The site on this Lrp/AsnC family transcriptional regulator from the Asgard group poses a mixed chemical problem. Its helices and loops set acidic and basic side chains beside hydrophobic ones, so an antibody Fv must cover nonpolar surface without stranding charges or backbone polar groups. All complexes here are modeled, and every binding outcome is a prediction drawn from them, not a measurement.

Target sequence: MADKKYRAYILLRLSNVGKEWDVVDRIKELFERSLVSYGVPVYGAWDIMVEVSYTQLDQLDSIVTQIREDNILGDAIEETTTMVGARATFPWD

Starting Fv: VH: EVQLVESGGGLVQPGGSLRLSCATSGYLFNNIQMHWMRQAPGKGLEWVAGIRLGIDYKSYADSVKGRFTISVDKSKNTLYLQMNSLRAEDTAVYYCARDNFGYGPGPLQLHVVWGQGTLVTVSS VL: DIQMTQSPSSLSASVGDRVTITCRASQDISKLLNWYQQKPGKAPKLLIYYASRLQSGVPSRFSGSGSGTDYTLTISSLQPEDFATYYCQQRDDTPRTFGAGTKVEIK

Predicted complex (target, then binder):
């Protein structure tokens, strides 16, 4: 039986303007598409949104930690916050 | 500086089992991936299985899914591949590899490091 | 699964020649592609990662390029130690599939 898959959205604020696609590209390099399915620069209070798929909350915590501790990303990222999907499935899937 | 040494290969009959070990001299960080690859005699490279440390994420090639299990014992710095229900087409040199994504100590960053390989022969 | 089509399967070349090897992925892999060199009886060795980044210690005569689905490894002036088999591997998703390999032989 397949476990339910959950989604979360990591929002990143960057220290420097103009680095958004470099950060997205590094995150794509760090994680398989099955774990991190989407990343895009956004407008507003945050600079980047990343979509994460996980089956256990500890996986999500570990993904956030690995992003923040990465030796290339660590200096580029000022702050992150995580929005956890309220349901195991999205209505539009 | 990081060394990977495989062991546990040998001759086994079809349907048999073997467990491969990969001893590593380097510290296993939570953002490192470990992989098993294989190469049949005279053939190309094939990815077999992978594990991400710290996330508890395992993945397998379709040809081995349900028969092979990848695992890590961080206290022993050792990667394992449990191979069950072996078939003739599983005959290969098996390599372990570490992919650290540029993470790690030191001035030289080796993104992917391979072991020397261990031979598994599945024959009746 | 992402299929990797590598060409040619083999080539003969002389020292000093420019050699080009290609890989095509069955879908966009966002430059998440490694190139390996393998000599007989030895484990593969990483040459290029992220399509174009040279691994530390690899001679500058090796270079990689490409994006999307099409990727190229170039050896600008072939040396005697470069006669080997070369493989591409995508790392965009699992399974991390390899190309079939290109054997570079002495002409």
């Amino acid at each position: 039986m397949a476990d339910k898959k959950y989604r979360a959205y990591i929002l990143l604020r960057l220290s420097n303007v103009g680095k958004e696609w470099d950060v997205v590209d590094r995150i794509k390099e760090l994680f398989e598409r099955s774990l991190v399915s989407y990343g895009v620069p956004v407008y507003g209070a945050w600079d980047i949104m990343v979509e994460v798929s996980y089956t256990q909350l500890d996986q999500l915590d570990s993904i956030v930690t690995q992003i923040r501790e990465d030796n290339i990303l660590g200096d580029a990222i000022e702050e992150t916050t995580t929005m956890v999907g309220a349901r195991a499935t999205f209505p539009w899937d | 500086e990081v060394q990977l040494v495989e062991s546990g290969g040998g001759l086994v009959q079809p349907g048999g089992s073997l467990r491969l070990s990969c001893a590593t001299s380097g510290y296993l960080f939570n953002n490192i991936q470990m992989h098993w690859m294989r190469q049949a005699p005279g053939k190309g490279l094939e990815w077999v299985a992978g594990i991400r440390l710290g996330i508890d994420y395992k993945s397998y090639a379709d040809s081995v899914k349900g028969r092979f299990t990848i695992s890590v014992d961080k206290s022993k710095n050792t990667l394992y591949l449990q191979m069950n229900s072996l078939r003739a087409e599983d005959t290969a040199v098996y390599y372990c590899a570490r992919d650290n994504f540029g993470y790690g100590p030191g001035p030289l960053q080796l993104h992917v490091v391979w072991g020397q390989g261990t031979l598994v022969t599945v024959s009746s | 699964d992402i299929q990797m089509t590598q060409s040619p399967s083999s080539l003969s070349a002389s020292v000093g020649d420019r050699v080009t090897i290609t890989c095509r992925a069955s879908q966009d892999i966002s430059k998440l592609l490694n190139w390996y060199q393998q000599k007989p009886g030895k484990a593969p060795k990483l040459l290029i990662y992220y399509a174009s980044r040279l691994q530390s210690g690899v001679p500058s005569r090796f270079s990689g390029s490409g994006s999307g689905t099409d990727y190229t490894l170039t050896i600008s002036s072939l040396q005697p130690e470069d006669f080997a088999t070369y493989y591409c591997q995508q790392r965009d998703d699992t399974p991390r599939t390899f190309g079939a390999g290109t054997k570079v032989e002495i002409k």

Numbering is sequential along each chain. Binder residues are marked VH or VL, and all others belong to the target. Each candidate is built from, and compared with, the running best.

## Candidate 1

VH R52Y and VL D93N modify the starting design. In CDR-H2, VH R52 forms a salt bridge with E32, hydrogen-bonds to Q66 and the L30 backbone, and touches F31. In CDR-L3, VL D93 lies against R33 and hydrogen-bonds to S34.

Predicted binding is stronger, making this the running best. The tyrosine contacts F31, E32 and L35 and hydrogen-bonds to E32's side chain and backbone, while the asparagine adds a bond to the S34 backbone. VH Y57 and VL T94 also bond to E32, although VL R96 loses its salt bridge there. Ring packing and neutral hydrogen bonds may suit this loop, but neither substitution is isolated.

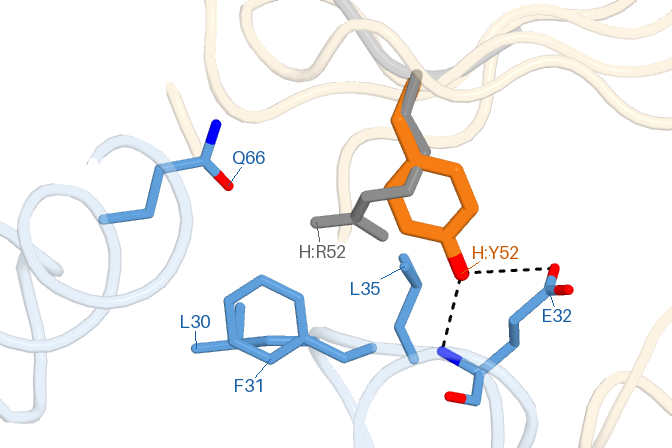
VH R52Y beside L30, F31, E32, L35 and Q66, with the old side chain gray, the new one orange and target residues blue. Only one of the repeated predictions is pictured each time, with dashes for its possible hydrogen bonds; the text goes by what most predictions agree on, which may be fewer bonds.

## Candidate 2

VH D56Q alters a residue whose backbone bonds to Q59, and VL T94R replaces a threonine hydrogen-bonded to E32.

Computed binding goes down. VH Q56 only grazes Q59. VL R94 and VL R96 both form salt bridges with E32, but the bonds from VH Y57 to E32 and VL N93 to the S34 side chain disappear. The added charge pairing apparently does not repay these losses.

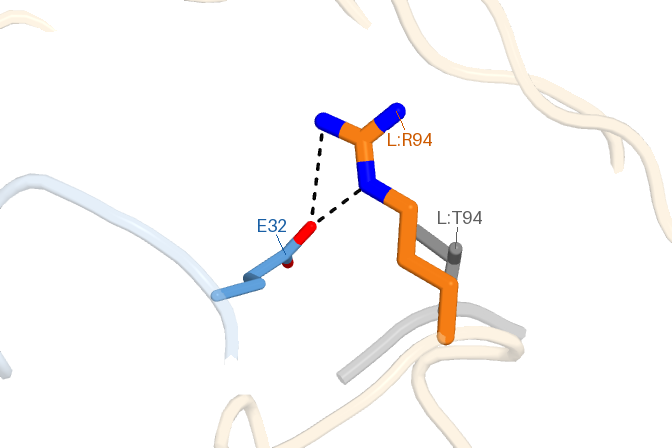
VL T94R with target E32.

## Candidate 3

VH Y52W and VL N93W put tryptophan in place of the tyrosine contacting F31, E32 and L35 and the asparagine contacting R33 and S34.

The pair is expected to hurt. VH W52 retains only F31 and VL W93 only R33, while VH I55 loses F31 and Q66. The bulky indoles probably cannot reproduce the earlier hydrogen-bond geometry.

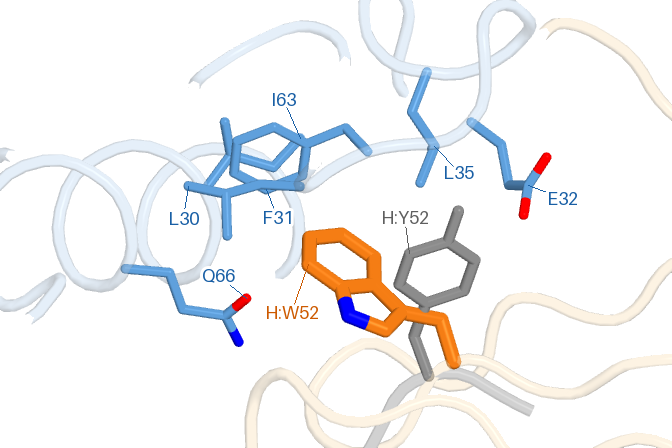
VH Y52W among L30, F31, E32, L35, I63 and Q66.

## Candidate 4

VH N31K changes a CDR-H1 residue resting against Q66. VH Y52M removes the ring that meets F31 and L35 and bonds to E32.

Predicted affinity is lower. The lysine reaches E69 and bonds to its backbone. Methionine still touches F31 and E32 but cannot replace the hydroxyl's hydrogen bonds, a plausible source of the decline.

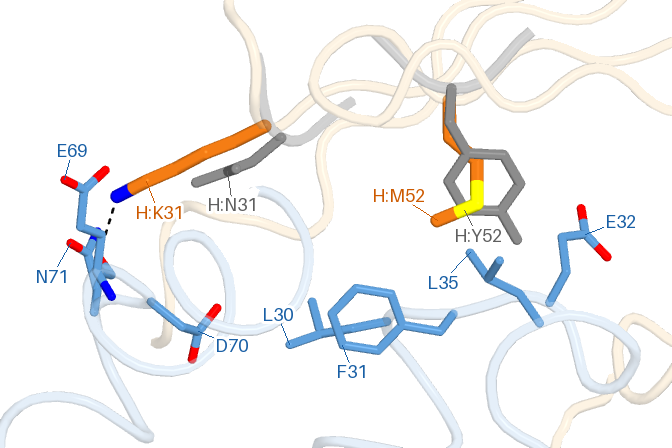
VH Y52M and VH N31K with L30, F31, E32, L35, E69, D70 and N71.

## Candidate 5

VH G54K and VL R91G replace a glycine whose backbone bonds to S62 and an arginine that bonds to the E29 backbone.

This candidate is far inferior by the score. Modeling yields no reliable complex, so new contacts cannot be assigned. Lysine may crowd the helix bearing S62, though the lost arginine could also matter.

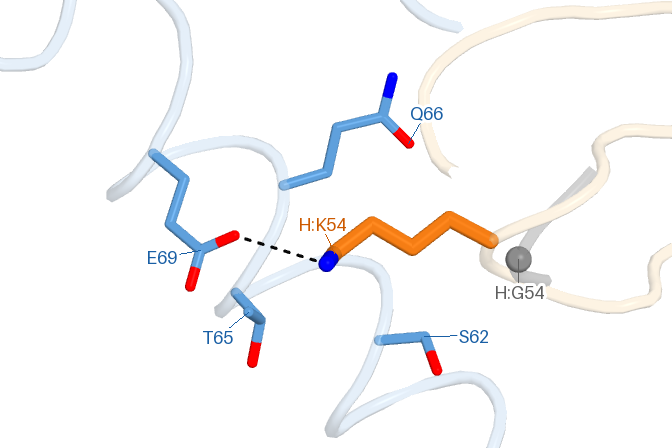
VH G54K near S62, T65, Q66 and E69.

## Candidate 6

VH Y103Q changes a CDR-H3 residue that brushes R26 and N71. VL R91N shortens the side chain bonded to the E29 backbone.

Predicted binding is essentially unchanged, and the running best stays. The glutamine hydrogen-bonds to D70 and the N71 backbone, but VL N91 makes no lasting contact. VH Y52 loses its bond to the E32 side chain, and VL N93 its bonds to S34. Gains and losses may cancel.

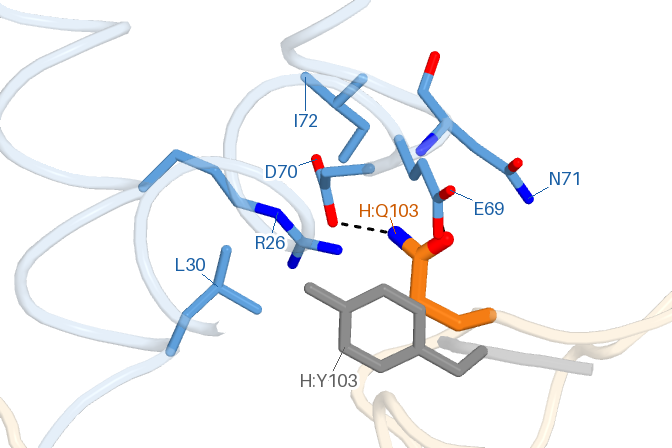
VH Y103Q with R26, L30, E69, D70, N71 and I72.

## Candidate 7

VL D92Q and VL N93I alter adjacent residues. The aspartate holds R33 through a salt bridge and a backbone-to-backbone bond, and the asparagine touches R33 and bonds to S34.

Computed binding drops. Neither replacement keeps a stable contact, and the binder shifts on the target. Removing both the negative charge and the polar side chain beside it likely loosens CDR-L3 from this loop.

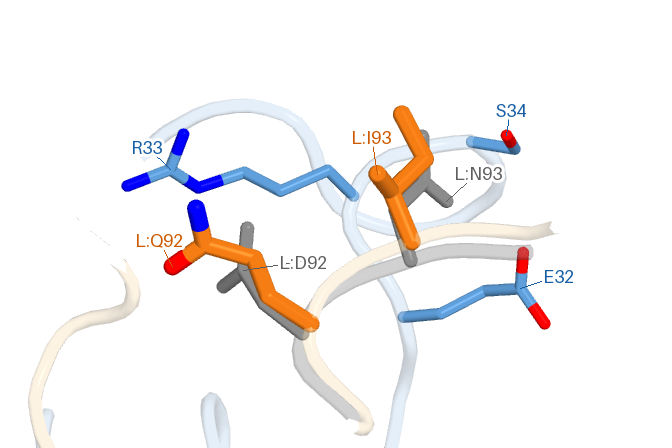
VL N93I and VL D92Q beside E32, R33 and S34.

## Candidate 8

VH G54L adds a side chain where the backbone bonds to S62. VL Y50R replaces a CDR-L2 ring lying against E29.

Predicted binding is much weaker, and no dependable binding arrangement emerges. Both lysine and leucine at VH position 54 accompany this result, suggesting little room there, although each comes with another substitution.

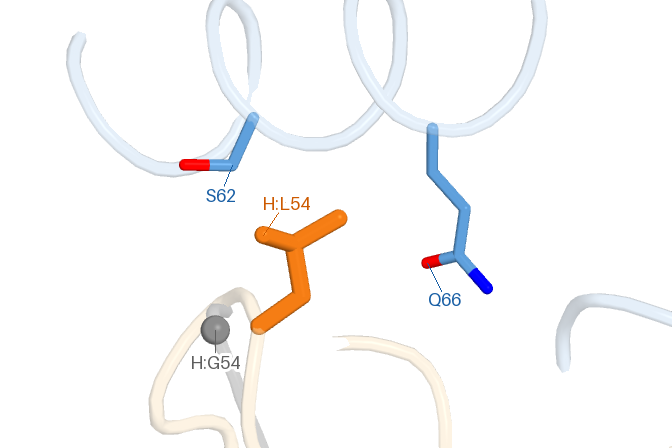
VH G54L near S62 and Q66.

## Candidate 9

VH N31Q lengthens the amide touching Q66, and VH Y52D replaces the tyrosine engaging F31, E32 and L35.

The result is inferior by the score. The glutamine has no persistent partner, and the aspartate merely skims Q66. It is probably too short to cover L35, and its charge is poorly suited to nearby E32.

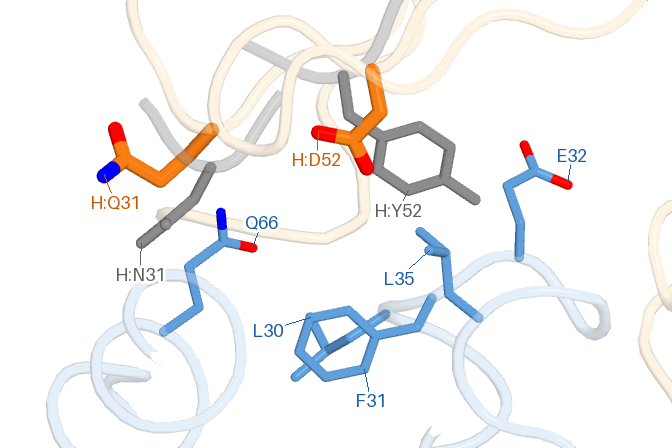
VH Y52D and VH N31Q with L30, F31, E32, L35 and Q66.

## Candidate 10

VH D99L changes a CDR-H3 residue with no regular target contact. VL T94A trims the threonine that touches and hydrogen-bonds to E32.

Predicted affinity is higher, and both substitutions enter the running best. The leucine also lacks steady contact, and the alanine scarcely reaches E32. Elsewhere, VH I55 gains L35, VL R91 forms a salt bridge with E29, and VL N93 bonds to the R33 backbone. Bonds from VH Y52 to the E32 side chain and VH F101 to R26 are lost. The benefit may come indirectly, from how the loops settle.

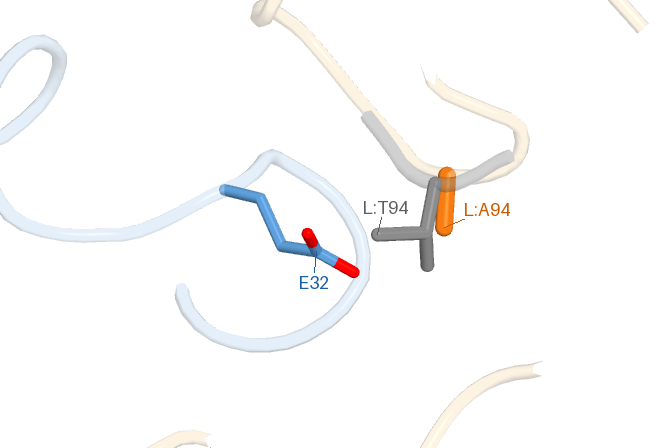
VL T94A with target E32.

## Candidate 11

VH Y52N replaces the ring contacting E32 and L35. VL N93E replaces the amide bonded to R33 and S34.

Computed binding goes down sharply, and the binder is displaced. VH N52 bonds instead to Q66 and the L30 backbone, VL E93 hardly contacts R33, and VH G54 loses S62. Glutamate's side chain cannot donate hydrogen bonds to backbone carbonyls, which, with the missing ring, may explain the shift.

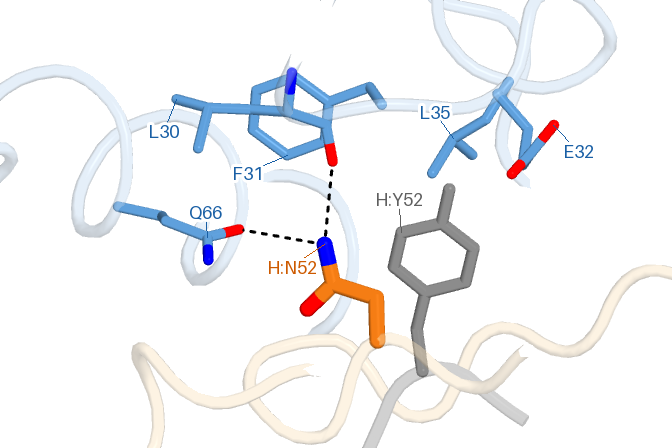
VH Y52N among L30, F31, E32, L35 and Q66.

## Candidate 12

VL N93Y and VL A94K enlarge the asparagine bonded to R33 and S34 and the alanine at the edge of E32.

These substitutions are expected to hurt considerably. The tyrosine bonds to R33, and the lysine forms a salt bridge with E32 and bonds to S34. However, the bonds from VL positions 92 and 93 to the target backbone vanish. Larger side chains may prevent the loops from meeting closely.

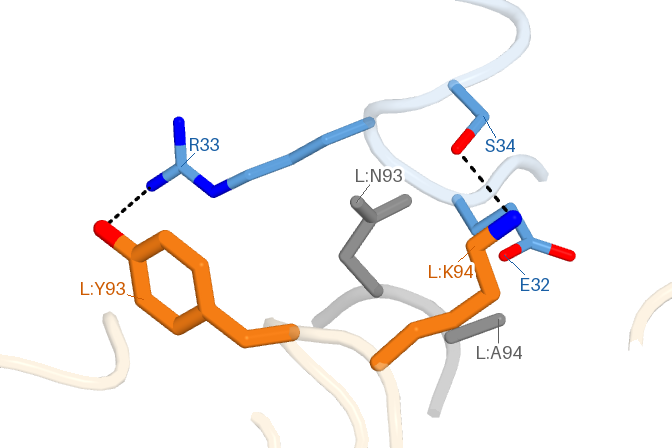
VL N93Y and VL A94K beside E32, R33 and S34.

## Candidate 13

VH I32V shortens a CDR-H1 residue without steady target contact. VH L108G removes a CDR-H3 side chain resting against I72.

This candidate is superior by the score and becomes the running best. The valine likewise has no steady partner, while the glycine's backbone bonds to R26, and VL N93 loses some packing against S34. Glycine may let CDR-H3 approach R26, though an internal effect of the valine remains possible.

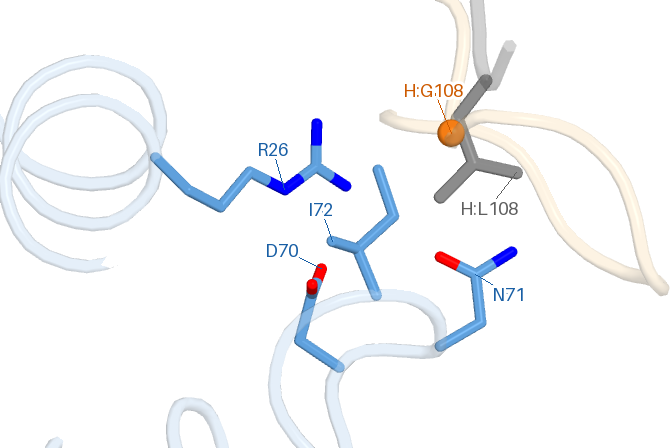
VH L108G with R26, D70, N71 and I72.

## Candidate 14

VH I55H changes the isoleucine nestled among F31, L35, Q59 and I63. VL N93Y again replaces the asparagine bonded to R33 and S34.

Predicted affinity is far lower. Histidine gains a backbone bond to Q59 but loses F31, and tyrosine keeps only packing against R33. A polar ring may fit the largely hydrophobic patch poorly, but VL N93Y, shared with candidate 12, could account for much of the loss.

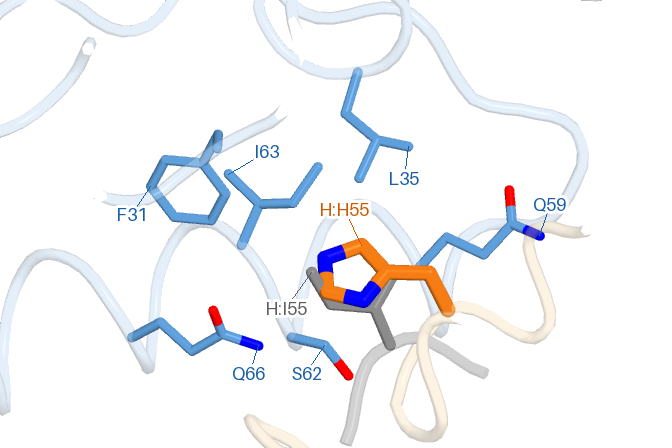
VH I55H among F31, L35, Q59, S62, I63 and Q66.

## Candidate 15

VH N31S changes a residue in marginal contact with Q66. VH Y57L replaces a tyrosine that bonds to E32 and lies against E32 and L35.

Computed binding falls steeply. Serine remains marginal, and leucine retains only L35. Bonds to R26, K28 and the R33 backbone are lost elsewhere. The missing aromatic ring and hydroxyl are the likelier cause.

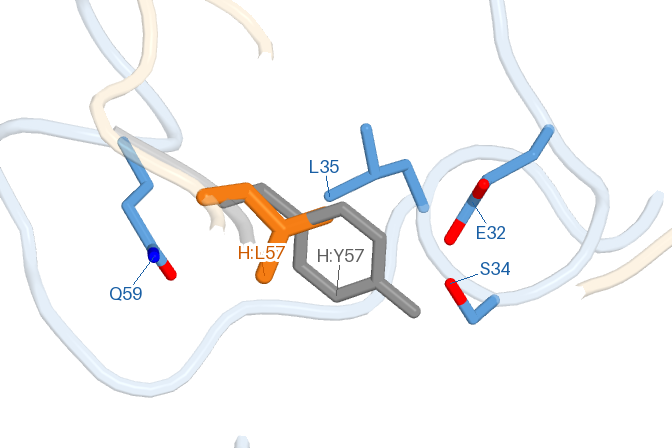
VH Y57L with E32, S34, L35 and Q59.

## What the predictions favor

Candidate 13 is the best overall, with a confidently modeled interface and much stronger predicted binding than the start. It carries VH I32V, R52Y, D99L and L108G, together with VL D93N and T94A.

Final Fv: VH: EVQLVESGGGLVQPGGSLRLSCATSGYLFNNVQMHWMRQAPGKGLEWVAGIYLGIDYKSYADSVKGRFTISVDKSKNTLYLQMNSLRAEDTAVYYCARLNFGYGPGPGQLHVVWGQGTLVTVSS VL: DIQMTQSPSSLSASVGDRVTITCRASQDISKLLNWYQQKPGKAPKLLIYYASRLQSGVPSRFSGSGSGTDYTLTISSLQPEDFATYYCQQRDNAPRTFGAGTKVEIK

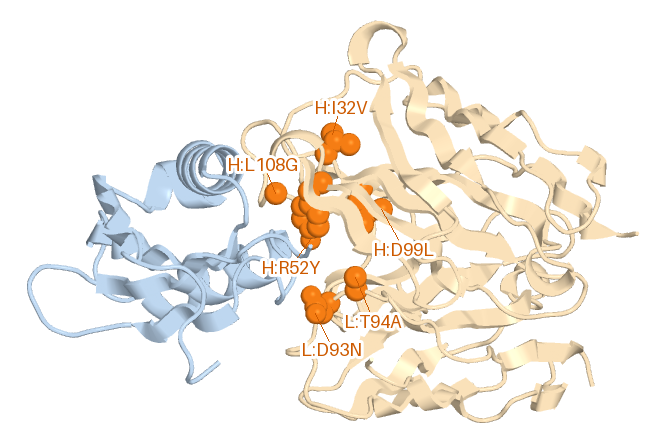
The whole final complex, with the target pale blue, the binder pale orange and side chains that differ from the start as orange spheres.

Because substitutions come in pairs, individual preferences remain inferences. The predictions favor tyrosines at VH positions 52 and 57, covering L35 while hydrogen-bonding to E32, and an aliphatic VH I55 against F31, L35 and I63. Glycine suits VH positions 54 and 108, where the backbone bonds to S62 and R26. VH F101 supplies further packing against R26, E29 and L30.

The light chain provides charge complementarity, with VL R53 and VL R91 meeting E29, VL R96 meeting E32, and VL D92 meeting R33. Beside these, the models favor a compact amide at VL position 93 for R33 and S34, and a small residue at VL position 94. They argue against bulk at VH position 54, loss of either tyrosine, and large side chains at VL positions 93 and 94, even when these add a salt bridge.